The target is a DUF397 domain-containing protein from Amycolatopsis.

Target sequence: MTTSPPRFADHEFRKAARSEPKQNCVRVARRDGWVEVRDDKLQGRPEYATRALRLTEADFDDYQMAVREGRQQVGHSLETVRRDSDGMYVFRHRDVPSIELEFTFDEVNAFLDGVVKGEFDLSAYAAA

Starting nanobody binder, numbered sequentially along the chain: EVQLVESGGGLVQAGGSLRLSCVASGINVGIDFLAWYRQPPGNERDWVATIFNDYINYADSVKGRFTVSRDNAKNTLYLQMNSLEPEDTATYYCWDYFTNIWGQGTLVTVSS

Folding the sequences together gives this model.
């Protein structure tokens, strides 16, 4: 694992198969011990890359295991919190809370479907 | 507003069976991310099983004995518990991942 995240190319970002082609979604890239999470709604804007979450592959896989076991996300580097005021879901890194990505129920549902199906596992990226 | 209401708990002898129900409102059981947890007396809540879309997963301690299912027409989640052991004694809760809302719980007591 490198001590800093690589610069990910756009083609390295995957979305869940459940997301429709025109549906905004959670985008995930992983390589070299790092994972980056982006918001598809920001594509074409500078914020797409600067308003992104970065965490180690180990931390991301801990998050994915917790999801598969139905555990609460408290204590993981990646947090997903429902905002009561509008029902949006906020993704953030516990240690860098100033960066938040906001998603609808449908966007999070599709992302979590990909998680439980292994679509963001390392093996899914290595096949490319 | 999301509400989850468990029922079906009771006293049963070891080796017996019970089916728990979790009636949901404010969510669609067919597409939501739901789990069963249990809290043994004096202990923390332990994960039991998860159901989300076509994905179902069980804690190792209950695999082969417990089965999760749902009835979308009744918006109800079920936990079928077979071959019950005294260690299964707990208050059982259903839980919604997206809202982090718990039901009130239903007590299962397994006597030897």
């Amino acid at each position: 694992m490198t001590t800093s995240p690589p610069r990910f190319a756009d083609h390295e970002f995957r979305k869940a198969a459940r997301s429709e082609p025109k549906q905004n979604c959670v985008r995930v890239a992983r390589r070299d011990g790092w994972v980056e999470v982006r918001d598809d709604k920001l594509q074409g804007r500078p914020e797409y890359a600067t308003r992104a979450l970065r965490l180690t592959e180990a931390d991301f896989d801990d998050y994915q295991m917790a999801v598969r076991e139905g555990r609460q996300q408290v204590g993981h580097s990646l947090e997903t919190v429902r905002r009561d005021s509008d029902g949006m879901y906020v993704f953030r890194h516990r240690d860098v809370p100033s960066i938040e990505l906001e998603f609808t129920f449908d966007e999070v549902n599709a992302f979590l479907d990909g998680v439980v199906k292994g679509e963001f596992d390392l093996s899914a990226y290595a096949a490319a | 507003e999301v509400q989850l209401v468990e029922s079906g708990g009771g006293l049963v002898q070891a080796g017996g069976s019970l089916r728990l129900s979790c009636v949901a409102s404010g969510i669609n059981v067919g597409i939501d991310f739901l789990a069963w947890y249990r809290q043994p007396p004096g202990n923390e809540r332990d994960w039991v099983a998860t159901i989300f879309n076509d994905y179902i997963n069980y804690a190792d301690s209950v695999k082969g004995r417990f089965t999760v299912s749902r009835d979308n027409a009744k918006n109800t989640l079920y936990l079928q518990m077979n071959s019950l052991e005294p260690e299964d004694t707990a208050t059982y809760y259903c839980w919604d991942y997206f809202t982090n809302i718990w039901g009130q719980g239903t007590l299962v007591t397994v006597s030897s």

All structures and binding outcomes here are computed predictions, with no measurements behind them.

The first variant makes the binder mutations F33L and F52A. Phe33 in CDR1 packs against the target's Val67, Gly70 and Leu112, and Phe52 in CDR2 against its Asn109, Leu112, Asp113 and Val116. With these mutations, predicted affinity falls sharply. No reliable binding geometry emerges, perhaps because too much aromatic surface disappears at once. The starting sequence remains the working design, the best so far and the basis for the next variant.

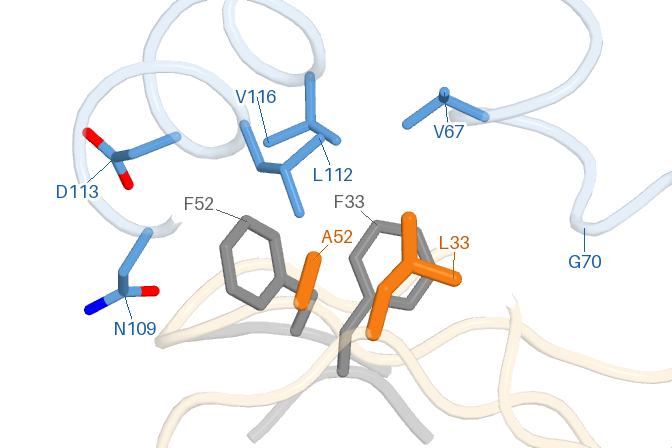
F33L and F52A near the target's Val67, Leu112 and Val116, with old side chains gray, new ones orange and target residues blue. These views use one predicted model apiece and draw its polar contacts as dashes; the text counts only contacts that most of the models share.

Next come D32N and Y97R. The binder's Asp32 has no stable partner, while its Tyr97, in CDR3, rests on the target's Leu112. The pair is predicted to improve binding, and both mutations enter the working design. Asn32 now packs against the target's Phe105, as does the binder's Ile31. Arg97 lies against the target's Val67 and hydrogen-bonds to the backbone of its Arg71. Removing a charge beside an aromatic ring and adding a long hydrogen-bond donor could both help, but their effects cannot be separated.

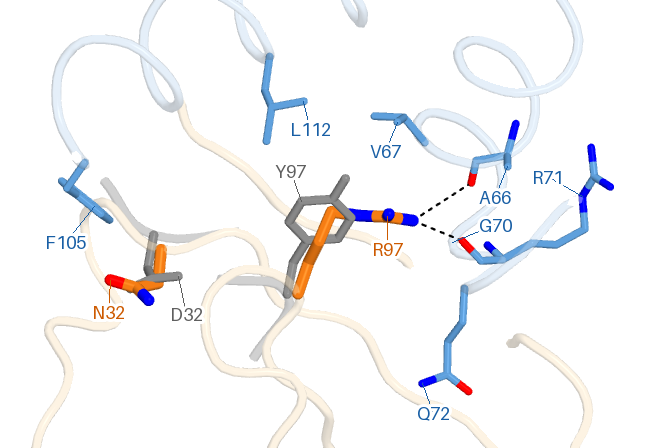
Y97R and D32N with the target's Val67, Arg71, Phe105 and Leu112.

F52Y adds a hydroxyl to the binder ring that lies across the target's helical residues Asn109, Leu112, Asp113 and Val116. Compared with the working design, it is predicted to reduce affinity greatly and is dropped. Tyr52 keeps the packing and adds hydrogen bonds to the target's Asn109 and Asp113. However, the binder's Ile31 loses its backbone hydrogen bond to Asn109, and its Asn32 leaves the target's Phe105. Accommodating the hydroxyl seems to disturb CDR1, so new hydrogen bonds need not bring a net gain.

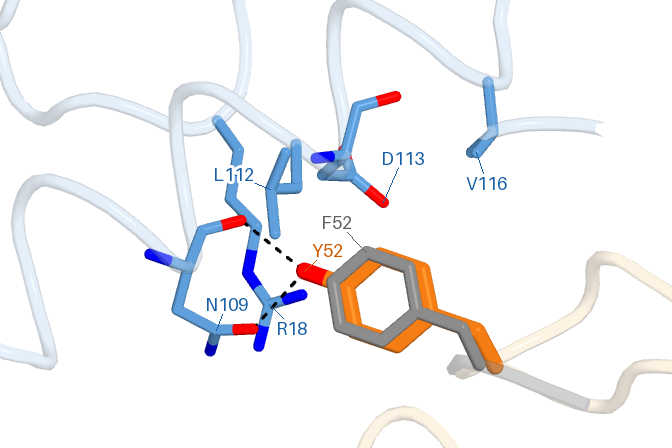
F52Y with the target's Asn109, Leu112, Asp113 and Val116.

F33Y makes the same substitution at the binder's Phe33, which now touches the target's Val67, Leu112 and Val116. It improves predicted binding and joins the working design. Tyr33 gives up Leu112 and Val116 but stays on Val67 and hydrogen-bonds to the backbone of the target's Val67 and Gly70. Where this target helix runs into a loop, exposed backbone groups apparently offer the hydroxyl good partners.

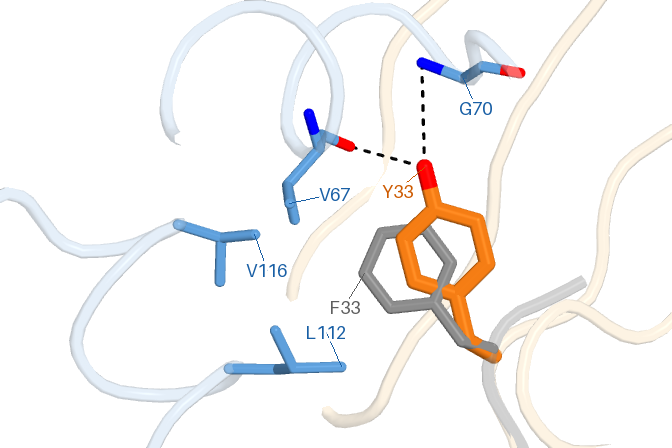
F33Y with the target's Val67, Gly70, Leu112 and Val116.

The next variant pairs N32W with N100L. The binder's Asn32 sits against the target's Phe105, and its Asn100, in CDR3, only grazes the target's Gln72. When these mutations are introduced, the modelled complex is weaker, so neither is kept. Trp32 still meets Phe105, and Leu100 finds no lasting contact. Both may add hydrophobic surface with little to bury it against, though the contacts do not settle the cause.

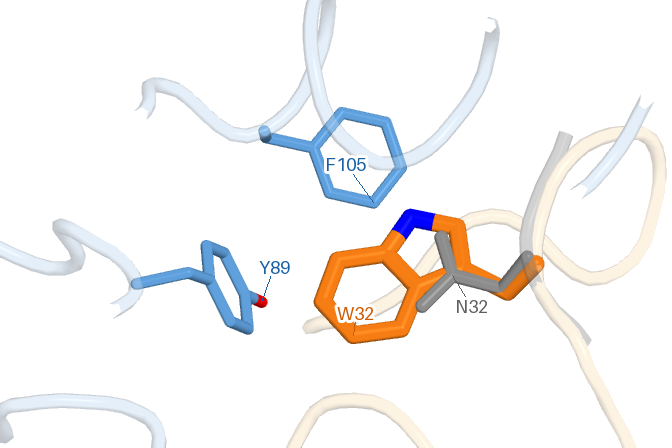
N32W with the target's Tyr89 and Phe105.

N53R and T99L change CDR2 and CDR3 together. The binder's Asn53 hydrogen-bonds to the target's Asn109 and Asp113, while its Thr99 brushes the target's Arg82. Upon mutation, the complex is predicted to form more readily, and both changes are carried forward. Arg53 keeps a hydrogen bond to Asn109 and packs on the target's Arg18, despite their like charges. Leu99 packs on Arg82. The long carbon chain and flat end of an arginine offer real packing surface, which either mutation may be exploiting.

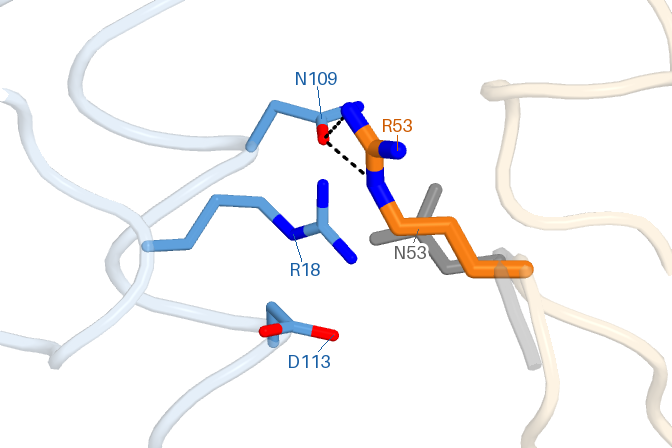
N53R with the target's Arg18, Asn109 and Asp113.

Consider now Y55E with R97L. The binder's Tyr55, in CDR2, packs on the target's Arg68 and Val116 and hydrogen-bonds to the Arg68 backbone. Its Arg97 contacts the target's Val67 and Arg71. With this pair, computed affinity drops steeply, and the working design stands. The binder cannot be placed with confidence. Glutamate lacks the ring and leucine lacks a side-chain donor, so either loss could matter.

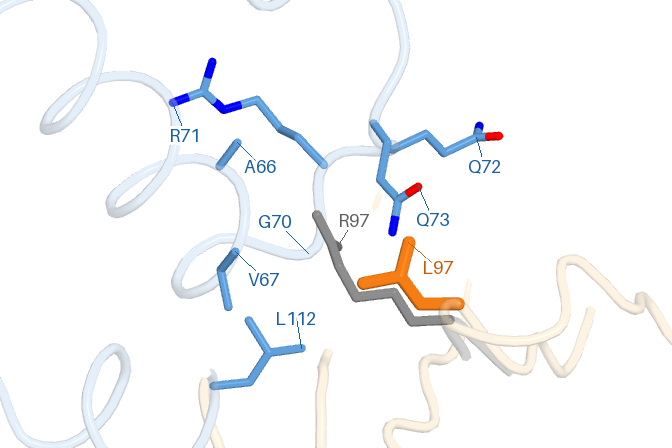
R97L laid onto the earlier design's pose, with the target's Val67, Gly70 and Arg71.

Y55N and L99A shorten the binder's Tyr55, which lies on the target's Arg68 and Val116, and its Leu99, which lies on the target's Arg82. Together they are expected to impair binding severely and are discarded. Asn55 retains Val116 but loses Arg68 altogether, and Ala99 makes only glancing contact with the target's Arg82 and Tyr89. Both side chains seem too short to do the work of those they replace.

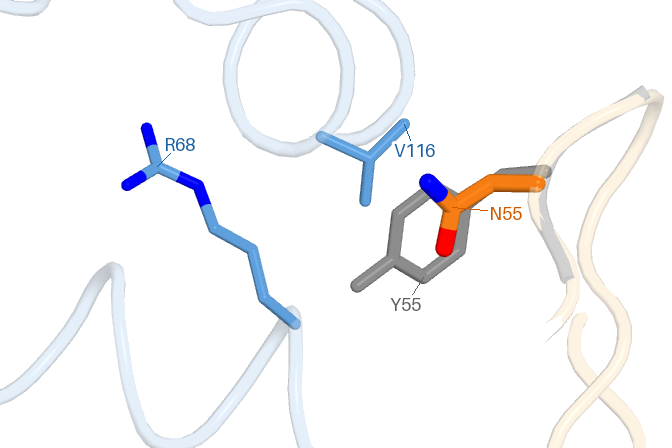
Y55N with the target's Arg68 and Val116.

Y33K and Y55H replace the binder tyrosines that hydrogen-bond to the target's backbone, Tyr33 at Val67 and Gly70, and Tyr55 at Arg68. Relative to the working design, the variant is expected to have much lower affinity and is set aside. It yields no trustworthy model of the complex. Lysine and histidine can both donate hydrogen bonds, but presumably that cannot replace the shape and reach of tyrosine at both sites at once.

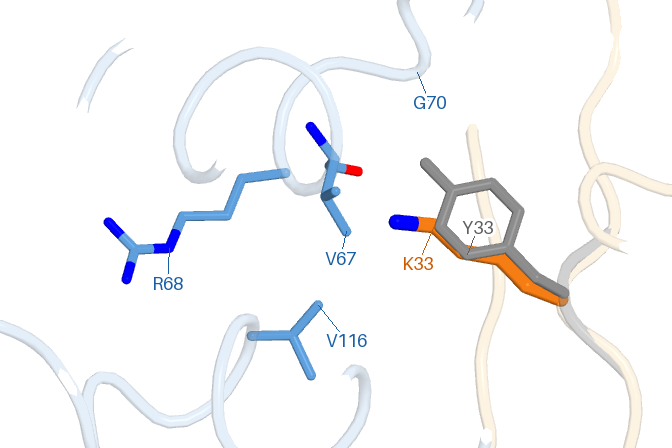
Y33K laid onto the earlier design's pose, with the target's Val67, Arg68 and Gly70.

N32M and L99Q alter the binder residues that pack on the target's Phe105 and Arg82, respectively. They have essentially no effect on predicted binding, so the working design keeps Asn32 and Leu99. Met32 still packs on Phe105, while Gln99 trades packing for a hydrogen bond to Arg82. Both positions appear to accept polar or nonpolar side chains, although a gain at one could be masking a loss at the other.

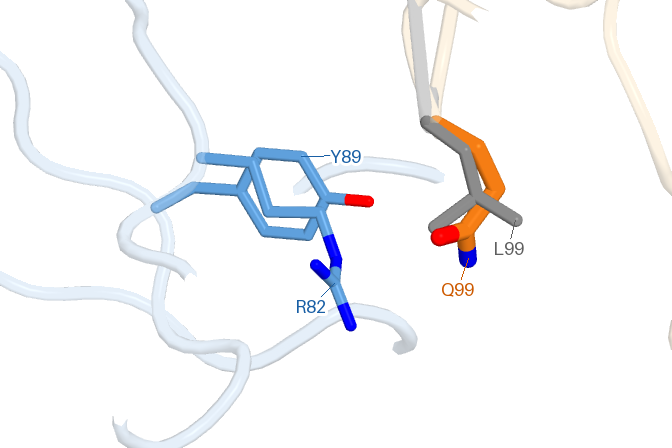
L99Q with the target's Arg82 and Tyr89.

Y55I changes only the binder tyrosine spanning the target's Arg68 and Val116. When it is introduced, the predicted complex is far weaker, and Tyr55 stays. Ile55 touches Val116 but neither packs on Arg68 nor bonds to its backbone. A new salt bridge between the binder's Arg53 and the target's Asp113 does not compensate. This single mutation suggests that hydrophobicity is not enough at position 55, and that reaching Arg68 matters.

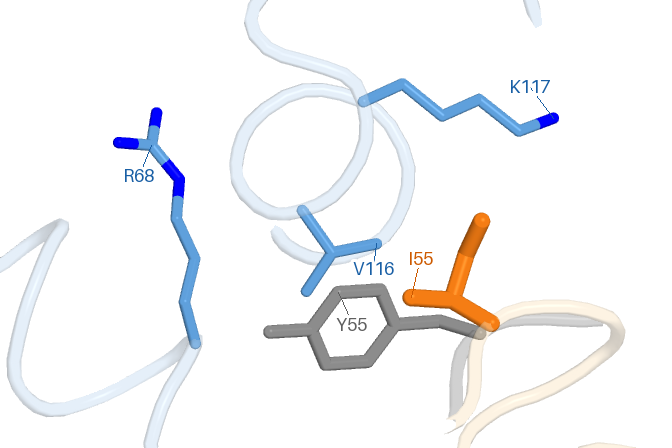
Y55I with the target's Arg68, Val116 and Lys117.

Another variant combines Y33Q and R53K. The binder's Tyr33 engages the target's Val67 and Gly70, and its Arg53 the target's Arg18 and Asn109. Upon these changes, the complex is expected to form less readily, and neither is adopted. Gln33 keeps the hydrogen bond to the Val67 backbone but loses the Gly70 bond and the ring packing. Lys53 still bonds to Asn109 and gains a salt bridge to the target's Asp113, yet remains near the positive Arg18 without packing on it. The lost contacts plausibly outweigh the new charge pair.

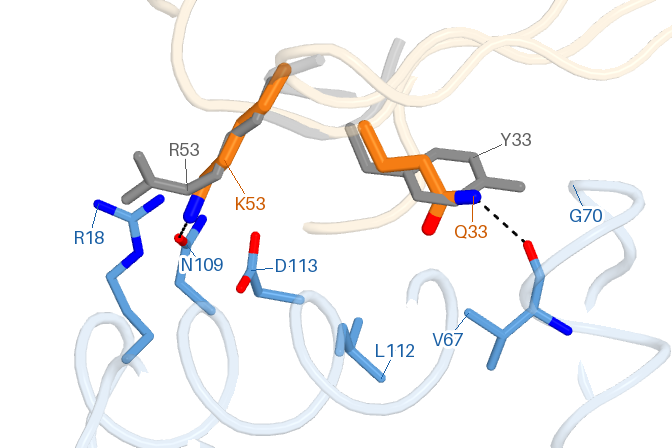
R53K and Y33Q with the target's Arg18, Val67, Gly70, Asn109 and Asp113.

Y55E returns, now with W95L. The binder's Tyr55 covers the target's Arg68 and Val116, and its Trp95, in CDR3, packs on the target's Gln72. With these mutations, predicted affinity falls a long way, and the working design is unchanged. No dependable bound arrangement is found. The loss of Tyr55 could suffice to explain this, so we learn little about Trp95.

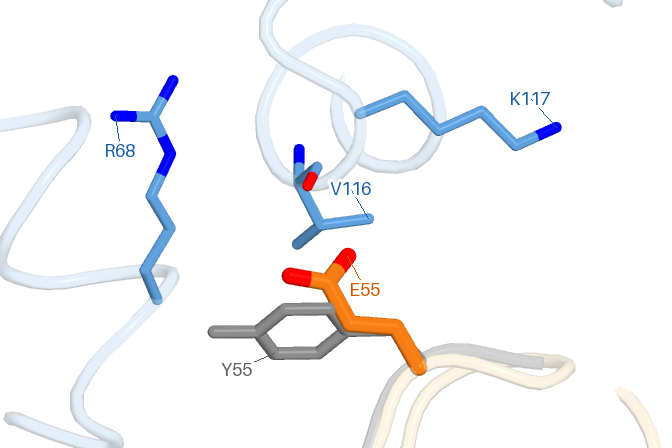
Y55E laid onto the earlier design's pose, with the target's Arg68, Val116 and Lys117.

F52V and F98M each remove a binder phenylalanine. Phe52 covers the target's Asn109, Leu112, Asp113 and Val116. Phe98, in CDR3, packs against the target's Tyr89, Phe105, Val108, Asn109 and Leu112, and its backbone hydrogen-bonds to Tyr89. The pair is predicted to impair binding and is not retained. Val52 holds only Val116, whereas Met98 preserves everything except Leu112. Flexible methionine seems to imitate much of a ring's packing, and a new salt bridge from the binder's Asp54 to the target's Lys117 may soften the loss.

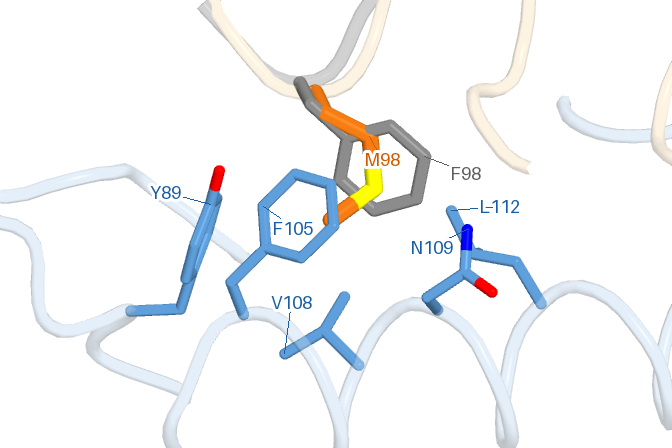
F98M with the target's Tyr89, Phe105, Val108, Asn109 and Leu112.

W95R and R97L both fall in CDR3, where the binder's Trp95 packs on the target's Gln72 and its Arg97 contacts the target's Val67 and Arg71. Compared with the working design, they are predicted to cut affinity heavily, and both are dropped. Arg95 merely skims the target's Gly70 and Gln72, and Leu97 rests on Gly70 without the Arg71 hydrogen bond. The binder's Tyr33 and Trp47 also lose contact with Gly70, and its Trp102 with Gln72, suggesting a loosened hold on this whole target loop.

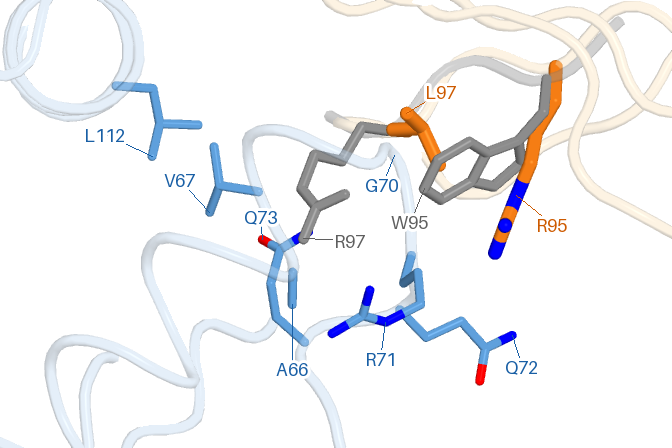
R97L and W95R with the target's Val67, Gly70, Arg71 and Gln72.

F52L with R97L places leucine at the binder's Phe52, on the target helix around Leu112, and at its Arg97, beside the target's Val67 and Arg71. This greatly weakens predicted binding, so the working design holds. Leu52 keeps the target's Leu112 and Val116 but loses its Asn109 and Asp113, while Leu97 hardly reaches Leu112. Every variant containing R97L has fared badly, which hints that the arginine matters, but each also carries another mutation.

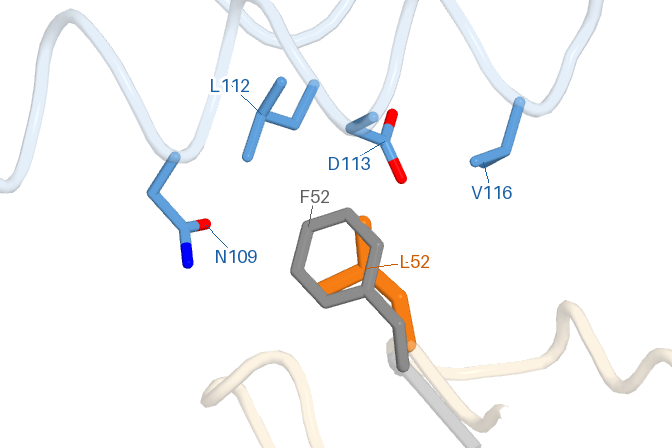
F52L with the target's Asn109, Leu112, Asp113 and Val116.

T50N and F52W enlarge neighboring CDR2 residues. The binder's Thr50 lightly touches the target's Gly70, and its Phe52 fits against the target's Asn109, Leu112, Asp113 and Val116. When both are introduced, the computed complex is much weaker, and neither is kept. The binder's position on the target becomes uncertain. Crowding by tryptophan would agree with the tyrosine result at position 52, though Asn50 may contribute.

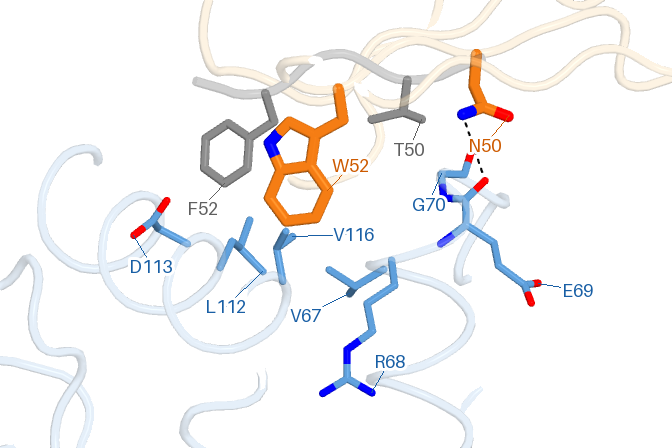
F52W and T50N with the target's Gly70, Leu112, Asp113 and Val116.

Y55S replaces the binder's ring on the target's Arg68 and Val116, and W95F shrinks its ring on the target's Gln72. Upon these mutations, the complex is predicted to form far less readily, and the variant is discarded. No convincing placement of the binder results. Serine retains a hydroxyl but probably cannot carry it to the Arg68 backbone, and the effect of Phe95 remains unresolved.

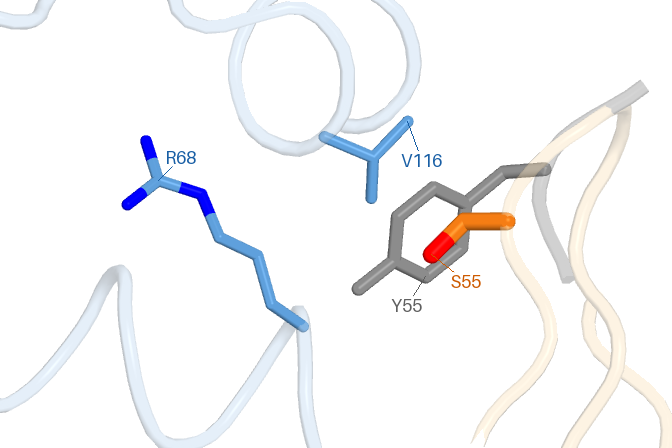
Y55S with the target's Arg68 and Val116.

Y33F removes only the hydroxyl of the binder's Tyr33, which bonds to the backbone of the target's Val67 and Gly70. With this reversal, predicted affinity falls, and Tyr33 is retained. Phe33 still packs on Val67, but the hydrogen bonds disappear. Adding the hydroxyl helped earlier and removing it hurts now, which supports a real contribution from those bonds in the model.

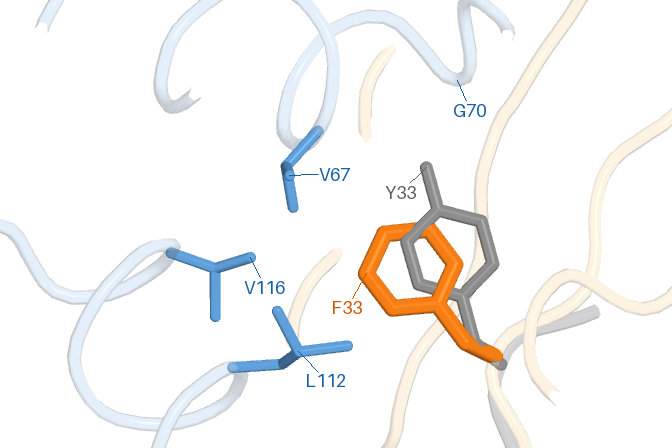
Y33F with the target's Val67, Gly70, Leu112 and Val116.

The best design overall carries D32N, F33Y, N53R, Y97R and T99L. It is predicted to bind far better than the starting nanobody, and its interface is modelled with confidence.

Final sequence: EVQLVESGGGLVQAGGSLRLSCVASGINVGINYLAWYRQPPGNERDWVATIFRDYINYADSVKGRFTVSRDNAKNTLYLQMNSLEPEDTATYYCWDRFLNIWGQGTLVTVSS

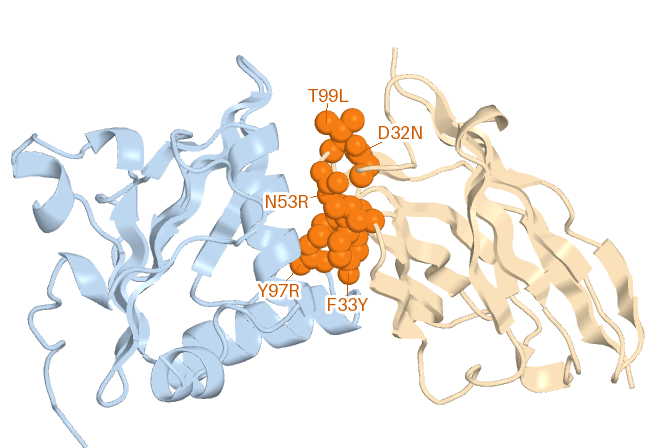
The whole final complex, with the target pale blue, the binder pale orange and side chains that differ from the start as orange spheres.

The predictions favor a binder that hydrogen-bonds to the target's backbone from Val67 to Arg71 while laying rings against its helix from Phe105 to Val116. Single mutations give the clearest support for tyrosine at binder positions 33 and 55, combining packing with backbone hydrogen bonds, and for phenylalanine at 52, where even an added hydroxyl is costly.

Evidence from paired mutations also favors a long donor, arginine, at binder position 97, and side chains at 53 and 99 that reach the target's Arg18 and Arg82. The binder's Phe98 and Trp95 are worth keeping for their packing on the target's helix and Gln72, although neither was tested alone. Binder positions 32 and 99 seem the most tolerant.

The changes to avoid are replacing the binder's Tyr55, resizing its Phe52, stripping the hydroxyl from its Tyr33 and, less certainly, putting leucine at 97. In these models, a new salt bridge or hydrogen bond does not make up for disturbing those contacts.